The target was Fe2+ transport system protein A from Bacillota, a small protein involved in bacterial uptake of ferrous iron.

Target sequence: MSLFRAEPGNVRQVKNVSGSEKVKKFLFTLGCSEGEEITLVSVLAGNYIISLKDCRYAIDKNMAKAIELV

The site lay mainly on β-strands, bordered by loops and a helical patch. The binder was an antibody Fv with a heavy chain (HC) and a light chain (LC).

Starting design: VH: EVQLVQSGAEVKKPGESLKISCKGSGYSASNLIVGWVRQMPGKGLEWMGMISVHTSVTRYSPSFQGQVTISADKSITTAYLQWSSLKASDTAMYYCARIDITPSKFRMDPWGQGTLVTVSS VL: DIVMTQTPLSSPVTLGQPASISCRSSQSLVGSNDGNVLSWLQQRPGQPPRLLIYKASNRASGVPDRFSGSGAGTDFTLKISRVEAEDVGVYYCMQMRFYPDTFGGGTKVEIK

Backbone model:
């Protein structure tokens, strides 16, 4: 299941990151890699508000679809 | 326009409970994330925590974890800040602010008018 | 927690003269997609905080153009090009990248 379809609030774990090399590289720079904890906080106007390594980020729908959860 | 309207000033005694509110006007619950900020008399601003009104996802500052409860009622687009047992050191101005997170913004805006809480023995 | 260090603590300024306020974060606030997550707030006496600048350099709606923000990473500056009487108050920087969100200690701007 991707982050795009995840229920908000639950701490999840990244299984892998798919998509283009640009997408993978961007998400890697945030620390979004296999085994990392990630939480979907909310969706605001198409932006996926996430908590990752105790940092707050906003990612778009395509980025959220690229994050596969355990 | 979009506003945050807070409940009125409170005068309390130590040990009493209190729940103050922050209502979003012109928002749907899906668009409102509320942050709570304390300002002690003559002091600076302290982030207490936040809640997504629609999802009920909360985060607390470690300094306030276990000291207050942050909650929401999405049916009336309202966030709450609550104490089970007030202390004199809880005397402060309490602000709510909308946490507006998109790649183009990332800001706290607007701010509520504040709720003065006075706790005296 | 991310420490936000503001200087000076107090900035007495002659009307019509510039003021400059510095804010330093203990870690970089840059994000690739969402910029530097640093805001400047104004709190006039007896009033709630008001957003002036977000993402380091963007003025909020209704904020006069005499206010400008600059900086990146860990070092940020708020400038008031010509201080007016209504600019008296306390100015705070704030970061929203790292939980918990944190504020600088504030800078009091006053007319001398």
């Amino acid at each position: 299941m991707s982050l795009f379809r995840a229920e908000p609030g639950n701490v999840r774990q990244v299984k892998n990151v798919s998509g283009s090399e640009k997408v993978k590289k961007f998400l890697f720079t945030l620390g979004c890699s296999e085994g990392e904890e990630i939480t979907l906080v909310s969706v605001l106007a198409g932006n996926y508000i996430i908590s990752l390594k105790d940092c707050r980020y906003a990612i778009d729908k395509n980025m959220a679809k690229a994050i596969e959860l355990v | 326009e979009v506003q945050l309207v807070q409940s009125g000033a409170e005068v309390k005694k130590p040990g009493e409970s209190l729940k103050i509110s922050c209502k979003g006007s012109g928002y749907s619950a899906s668009n409102l994330i509320v942050g709570w900020v304390r300002q002690m008399p003559g002091k600076g601003l302290e982030w207490m925590g936040m809640i997504s009104v629609h999802t009920s996802v909360t985060r607390y500052s470690p300094s306030f974890q276990g000291q207050v409860t942050i909650s929401a009622d999405k049916s009336i687009t309202t966030a709450y800040l609550q104490w089970s047992s007030l202390k004199a050191s809880d005397t402060a101005m309490y602000y709510c602010a909308r946490i507006d997170i998109t790649p183009s913004k990332f800001r706290m805006d607007p701010w509520g008018q504040g709720t003065l809480v006075t706790v005296s023995s | 927690d991310i420490v936000m260090t503001q200087t000076p603590l107090s900035s007495p300024v002659t009307l019509g003269q510039p003021a400059s306020i510095s804010c330093r974060s203990s870690q970089s606030l840059v994000g690739s997609n969402d910029g530097n997550v640093l805001s400047w707030l104004q709190q006039r006496p007896g009033q709630p905080p008001r957003l002036l600048i977000y993402k380091a350099s963007n003025r909020a709606s209704g904020v006069p153009d005499r206010f400008s923000g600059s900086g990146a990473g860990t070092d940020f500056t708020l400038k008031i090009s010509r201080v007016e009487a209504e600019d008296v108050g306390v100015y705070y920087c704030m970061q929203m990248r790292f939980y918990p969100d944190t504020f600088g200690g504030g800078t009091k701007v006053e007319i001398k």

Numbering runs sequentially along each chain, and residues without an HC or LC label belong to the target. All structures and binding outcomes here were predicted, not measured. Each mutant was built on the best design so far, called the template.

With HC N31D and HC T102Q, the binder was predicted to hold the target more tightly. HC N31 had only grazed L44, whereas the aspartate hydrogen-bonded to S42. In CDR-H3, the glutamine gave up the threonine's packing on N47, and elsewhere HC T55 gained packing on S42. A carboxylate suits a serine hydroxyl, but neither substitution was tested alone. Both were carried forward.

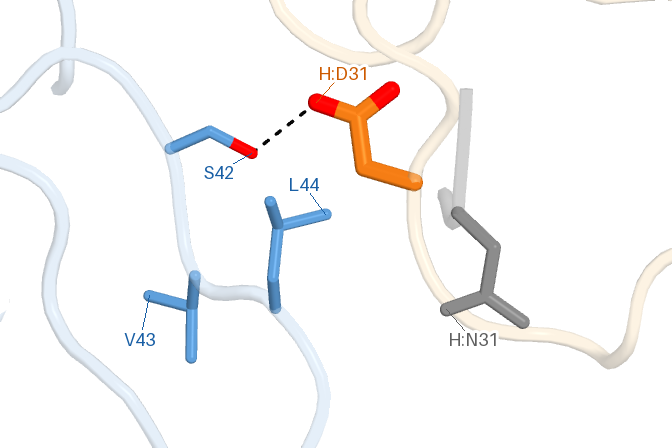
HC N31D beside S42, V43 and L44, with the old side chain gray, the new one orange and target residues blue. These views use one predicted model apiece and draw its polar contacts as dashes; the text counts only contacts that most of the models share.

Versus the template, the mutant carrying HC S30R and LC R97P was computed to be a far weaker binder. HC S30 had merely brushed A45, but LC R97 had paired backbones with R56 and rested against Y57. The mutant could not be placed reliably. Proline lacks a backbone NH and restricts loop shape, a plausible but unisolated cause.

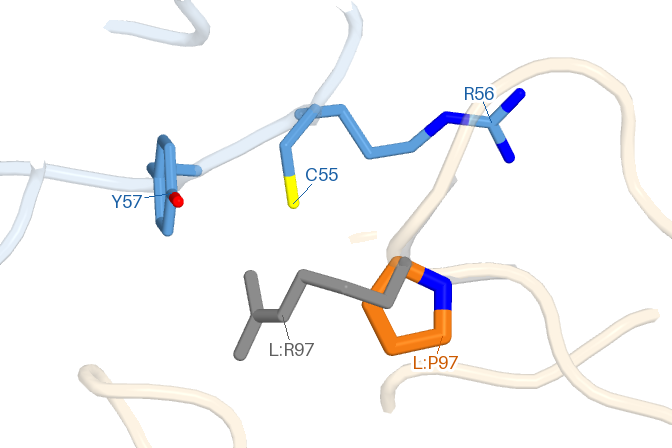
LC R97P near C55, R56 and Y57.

HC T55V was flagged for a predicted loss of affinity. Valine kept this CDR-H2 position against P8 but lost the packing on S42 and the hydrogen bond to the V41 backbone. HC S52 gained a bond to S42, while HC F106 left Y57. Since valine is threonine's size, the missing hydroxyl probably mattered.

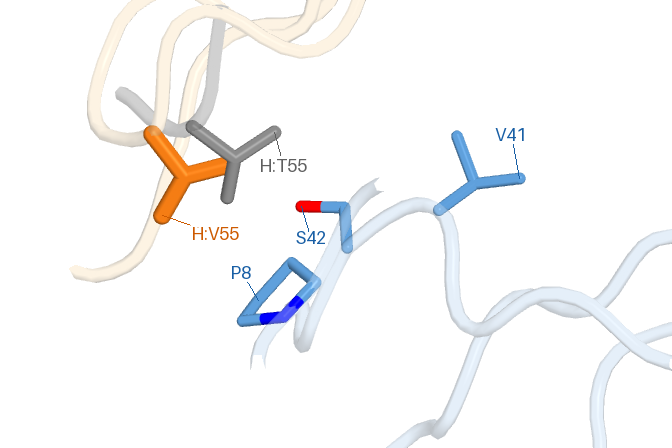
HC T55V beside P8, V41 and S42.

Adding LC R97L was expected to weaken binding. Leucine preserved the backbone pairing with R56 but lost a further hydrogen bond to that backbone and the contact with Y57. The bond from HC D31 to S42 also vanished. Arginine's reach and polar tip may have suited this spot better.

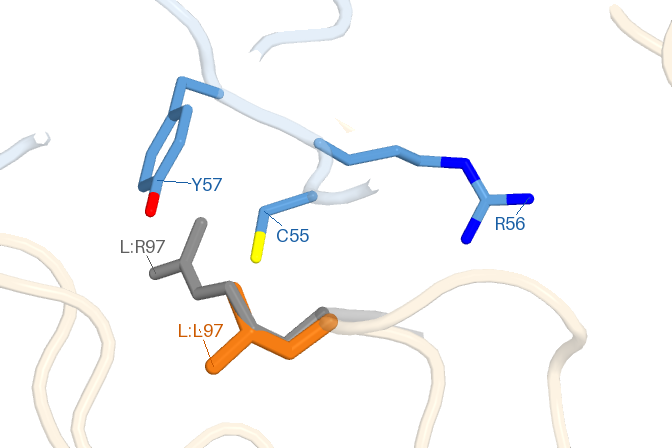
LC R97L near C55, R56 and Y57.

With HC I99D, the binder appeared in the model to bind far less tightly. This CDR-H3 isoleucine had lightly touched R56. Although an acid might complement that arginine, no dependable complex emerged, so contacts could not explain the loss.

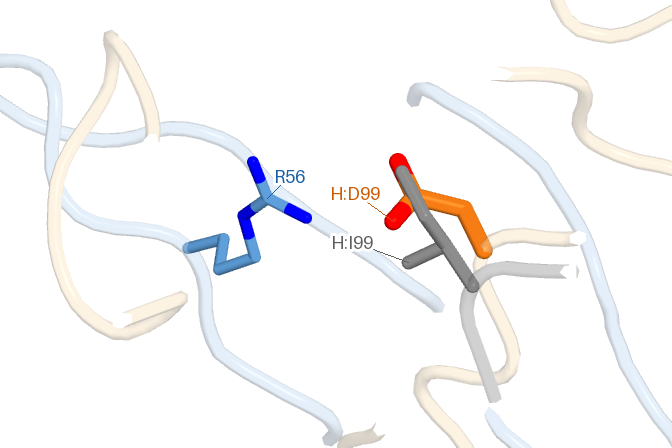
HC I99D next to R56.

Against the template, LC R97Y was predicted to be much the weaker binder. Arginine had engaged R56 and Y57, whereas the tyrosine mutant had no trustworthy placement. A rigid ring may have fitted poorly in this part of CDR-L3.

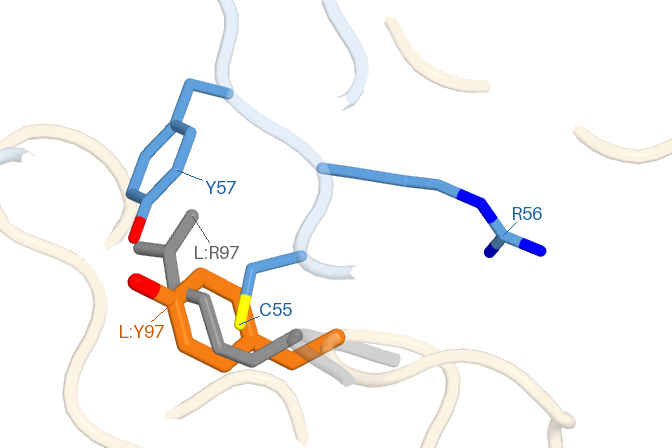
LC R97Y near C55, R56 and Y57.

The prediction for HC S52R flagged a large affinity loss. The small CDR-H2 serine had skimmed V41 and S42, and with arginine the binding geometry became uncertain. There may have been too little room for a large side chain.

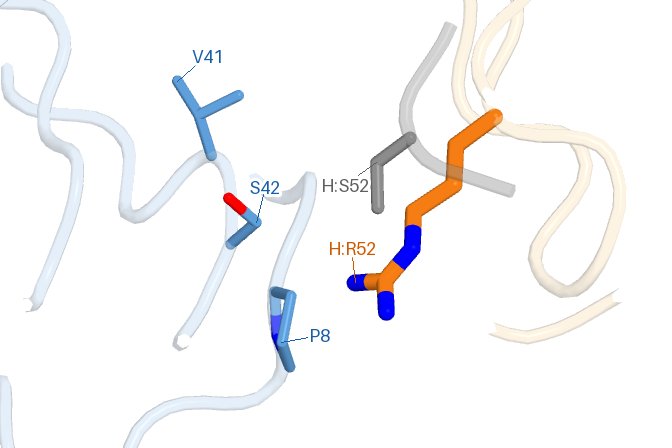
HC S52R beside P8, V41 and S42.

Adding LC G31Q was expected to tighten binding. Glycine had made no steady contact, but glutamine reached from CDR-L1 to hydrogen-bond with the R56 backbone and lie against Y57. LC Y99 replaced HC R59 in bonding to S51, LC S32 eased off F26, and LC R97 lost its backbone pairing with R56. The new contacts apparently outweighed those losses, and this mutant became the template.

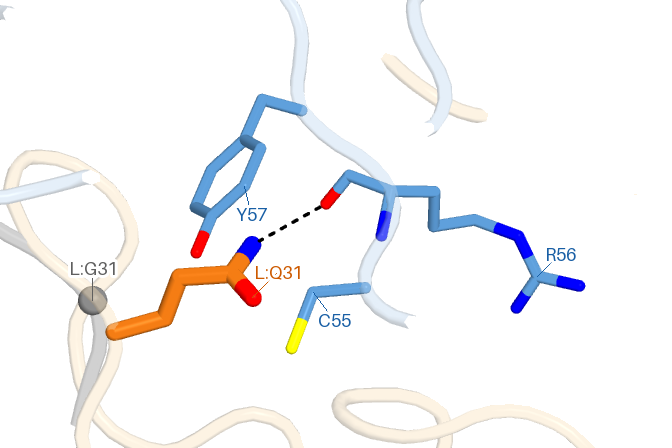
LC G31Q near C55, R56 and Y57.

With HC S52Y, HC I99A and HC I101V, modelled binding was far weaker. Tyrosine pressed against V41, S42 and I49, alanine lost a light touch on R56, and valine still met I49 and R56. LC Y99 ceded S51 to HC R59 and stopped packing on D54. Crowding in CDR-H2 or thinner packing in CDR-H3 could have been responsible.

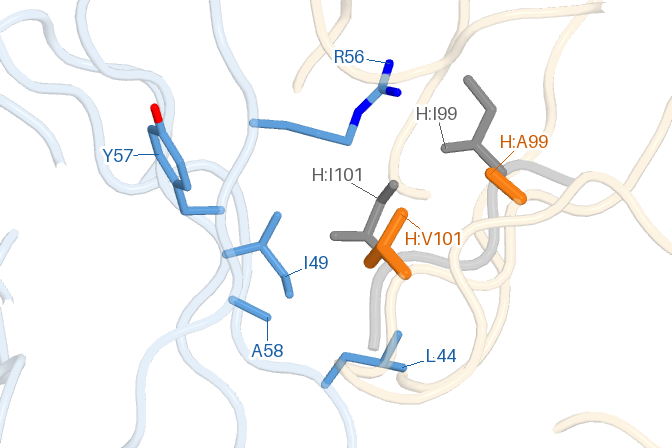
HC I101V and HC I99A among L44, I49, R56, Y57 and A58.

Relative to the template, the mutant with HC R59F, LC S32R and LC D34S was computed to bind much more weakly. Phenylalanine traded the salt bridge with D54 for packing on V41 and S51. The new arginine settled against T29 and L30, while serine lost a faint contact with Y57. The broken salt bridge was a reasonable suspect, though not an isolated one.

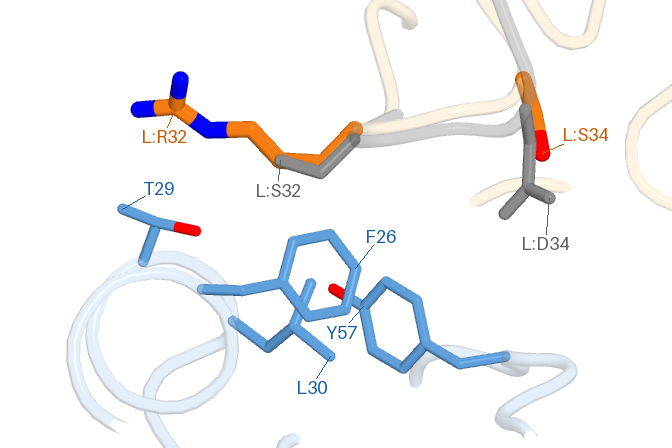
LC S32R and LC D34S near F26, T29, L30 and Y57.

LC M96E was flagged for a large predicted drop in affinity. Methionine had hydrogen-bonded to R56 through its backbone, and the glutamate mutant yielded no reliable complex. The cause stayed unclear, but an opposite charge near R56 was evidently no guarantee of a gain.

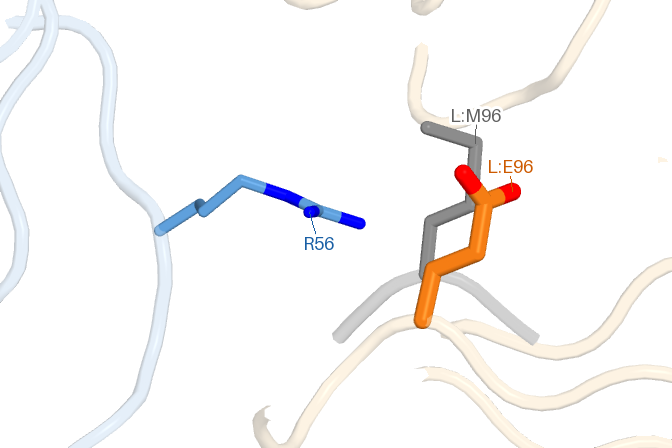
LC M96E next to R56.

Adding HC D109G, LC Q31H and LC D34Y was expected to loosen binding. Histidine kept glutamine's contacts with R56 and Y57. Tyrosine turned a slight touch on Y57 into packing on Y57 and A58, with a hydrogen bond to the A58 backbone. HC position 109 had no steady contact before or after. These contacts did not explain the loss.

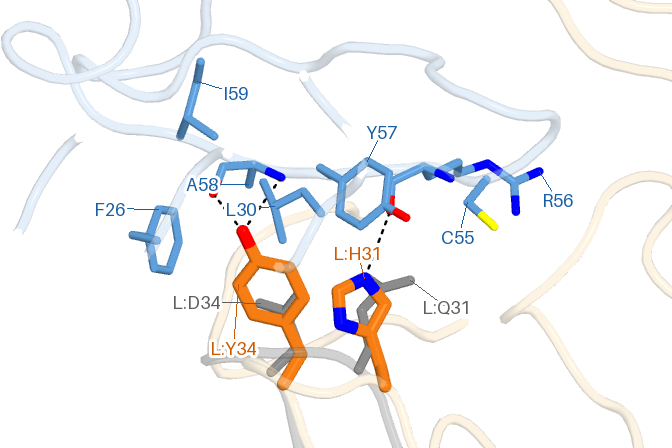
LC Q31H and LC D34Y with target residues including R56, Y57 and A58.

With HC I99D, HC Q102T and LC N33G, the binder was predicted to bind more tightly. The aspartate formed a salt bridge with R56, the restored threonine lay against N47 and I49, and glycine largely withdrew from F26. LC M96 switched from hydrogen bonding to packing on R56, LC Y99 lost hydrogen bonds to S51 and R56, and HC R59 regained S51.

HC I99D alone had fared very badly, so its effect seemingly depended on context, whether its two companions or the LC Q31 acquired in between. All three substitutions entered the template.

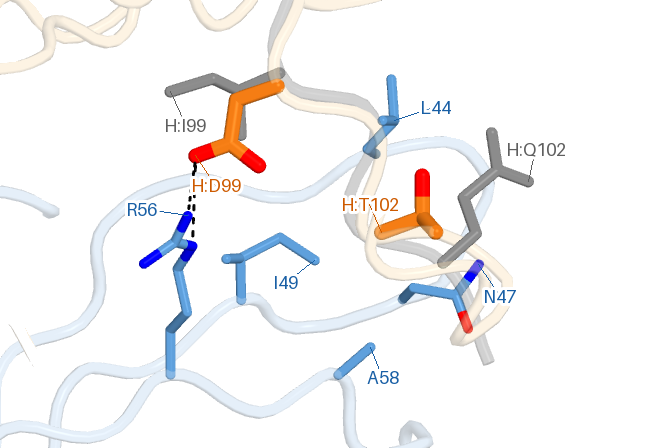
HC Q102T and HC I99D among L44, N47, I49, R56 and A58.

Versus this template, the mutant with HC Y27W, HC R59M and LC Y99R was modelled as a far weaker binder. Tryptophan lost a glancing contact with L44, and methionine gave up the bonds to S51 and D54. LC R99 took over both partners but lacked tyrosine's packing on C55 and R56, and LC M96 also stopped packing on R56. Replacing the polar bonds was apparently not enough.

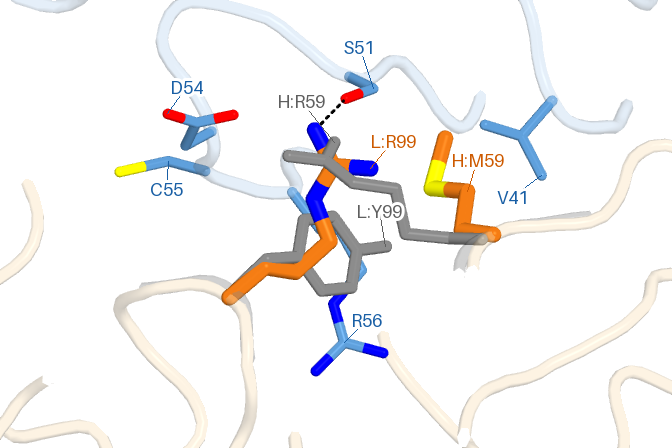
LC Y99R and HC R59M near V41, S51, D54, C55 and R56.

HC R59K, LC Q31S and LC Y99Q together were flagged for a large computed affinity loss. Lysine kept the D54 salt bridge but not the S51 bond, serine no longer reached the R56 backbone, and glutamine lost packing on D54 and C55. R56 also lost contacts with HC F106, LC M96 and LC D101, suggesting that its whole enclosure had loosened.

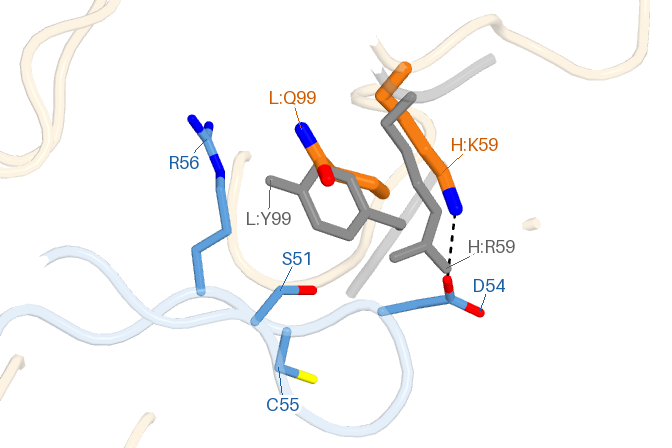
LC Y99Q and HC R59K near S51, D54, C55 and R56.

Adding LC S32P was expected to strengthen binding. Serine had only brushed F26, T29 and L30, whereas proline sat against T29 and L30. Its nonpolar ring probably suited this helical patch and may have stiffened CDR-L1. The substitution was kept.

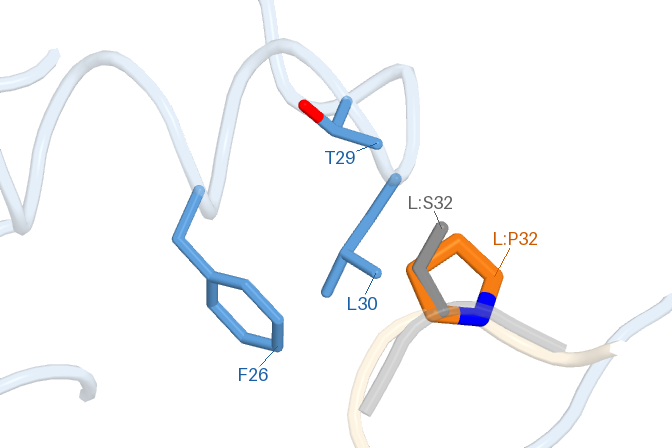
LC S32P beside F26, T29 and L30.

With HC T55Q, LC R97T and LC F98K, predicted binding was much weaker. Glutamine retained P8 but, like valine earlier, lost S42 and the bond to the V41 backbone. LC T97 paired backbones with R56, where the arginine had by then made only light contacts, and lysine kept C55 while adding D54. CDR-H3 packing also shifted. The loss of HC T55 plausibly contributed, although the effects could not be separated.

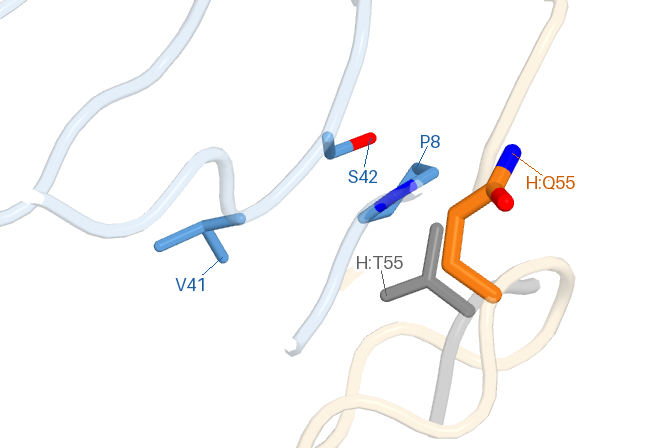
HC T55Q beside P8, V41 and S42.

The best design overall was the template that included LC S32P, and it was predicted to bind far better than the start. It also carried HC N31D, HC I99D, LC G31Q and LC N33G, with HC position 102 back at threonine.

Final design: VH: EVQLVQSGAEVKKPGESLKISCKGSGYSASDLIVGWVRQMPGKGLEWMGMISVHTSVTRYSPSFQGQVTISADKSITTAYLQWSSLKASDTAMYYCARDDITPSKFRMDPWGQGTLVTVSS VL: DIVMTQTPLSSPVTLGQPASISCRSSQSLVQPGDGNVLSWLQQRPGQPPRLLIYKASNRASGVPDRFSGSGAGTDFTLKISRVEAEDVGVYYCMQMRFYPDTFGGGTKVEIK

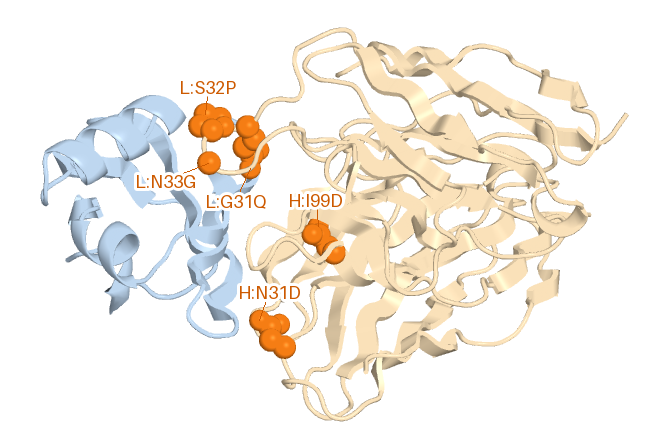
The whole final complex, with the target pale blue, the binder pale orange and side chains that differ from the start as orange spheres.

The predictions favored a binder that enclosed R56, with salt bridges from HC D99 and LC D101 and hydrophobic or aromatic packing from HC I101, HC F106, LC M96 and LC Y99. Around that center, they favored arginine at HC 59 for S51 and D54, threonine at HC 55 for the V41 backbone, glutamine at LC 31 for the R56 backbone and Y57, and proline at LC 32 for the helix. HC D31 on S42, HC V57 on P8 and V41, HC T102 on N47 and I49, and LC F98 on C55 completed the interface.

They disfavored bulky residues at HC 52, replacement of HC T55 or LC R97, and combinations that removed HC R59 or LC Y99. A new acid near R56 was favored only alongside other changes, so such a charge is best judged together with its neighbors.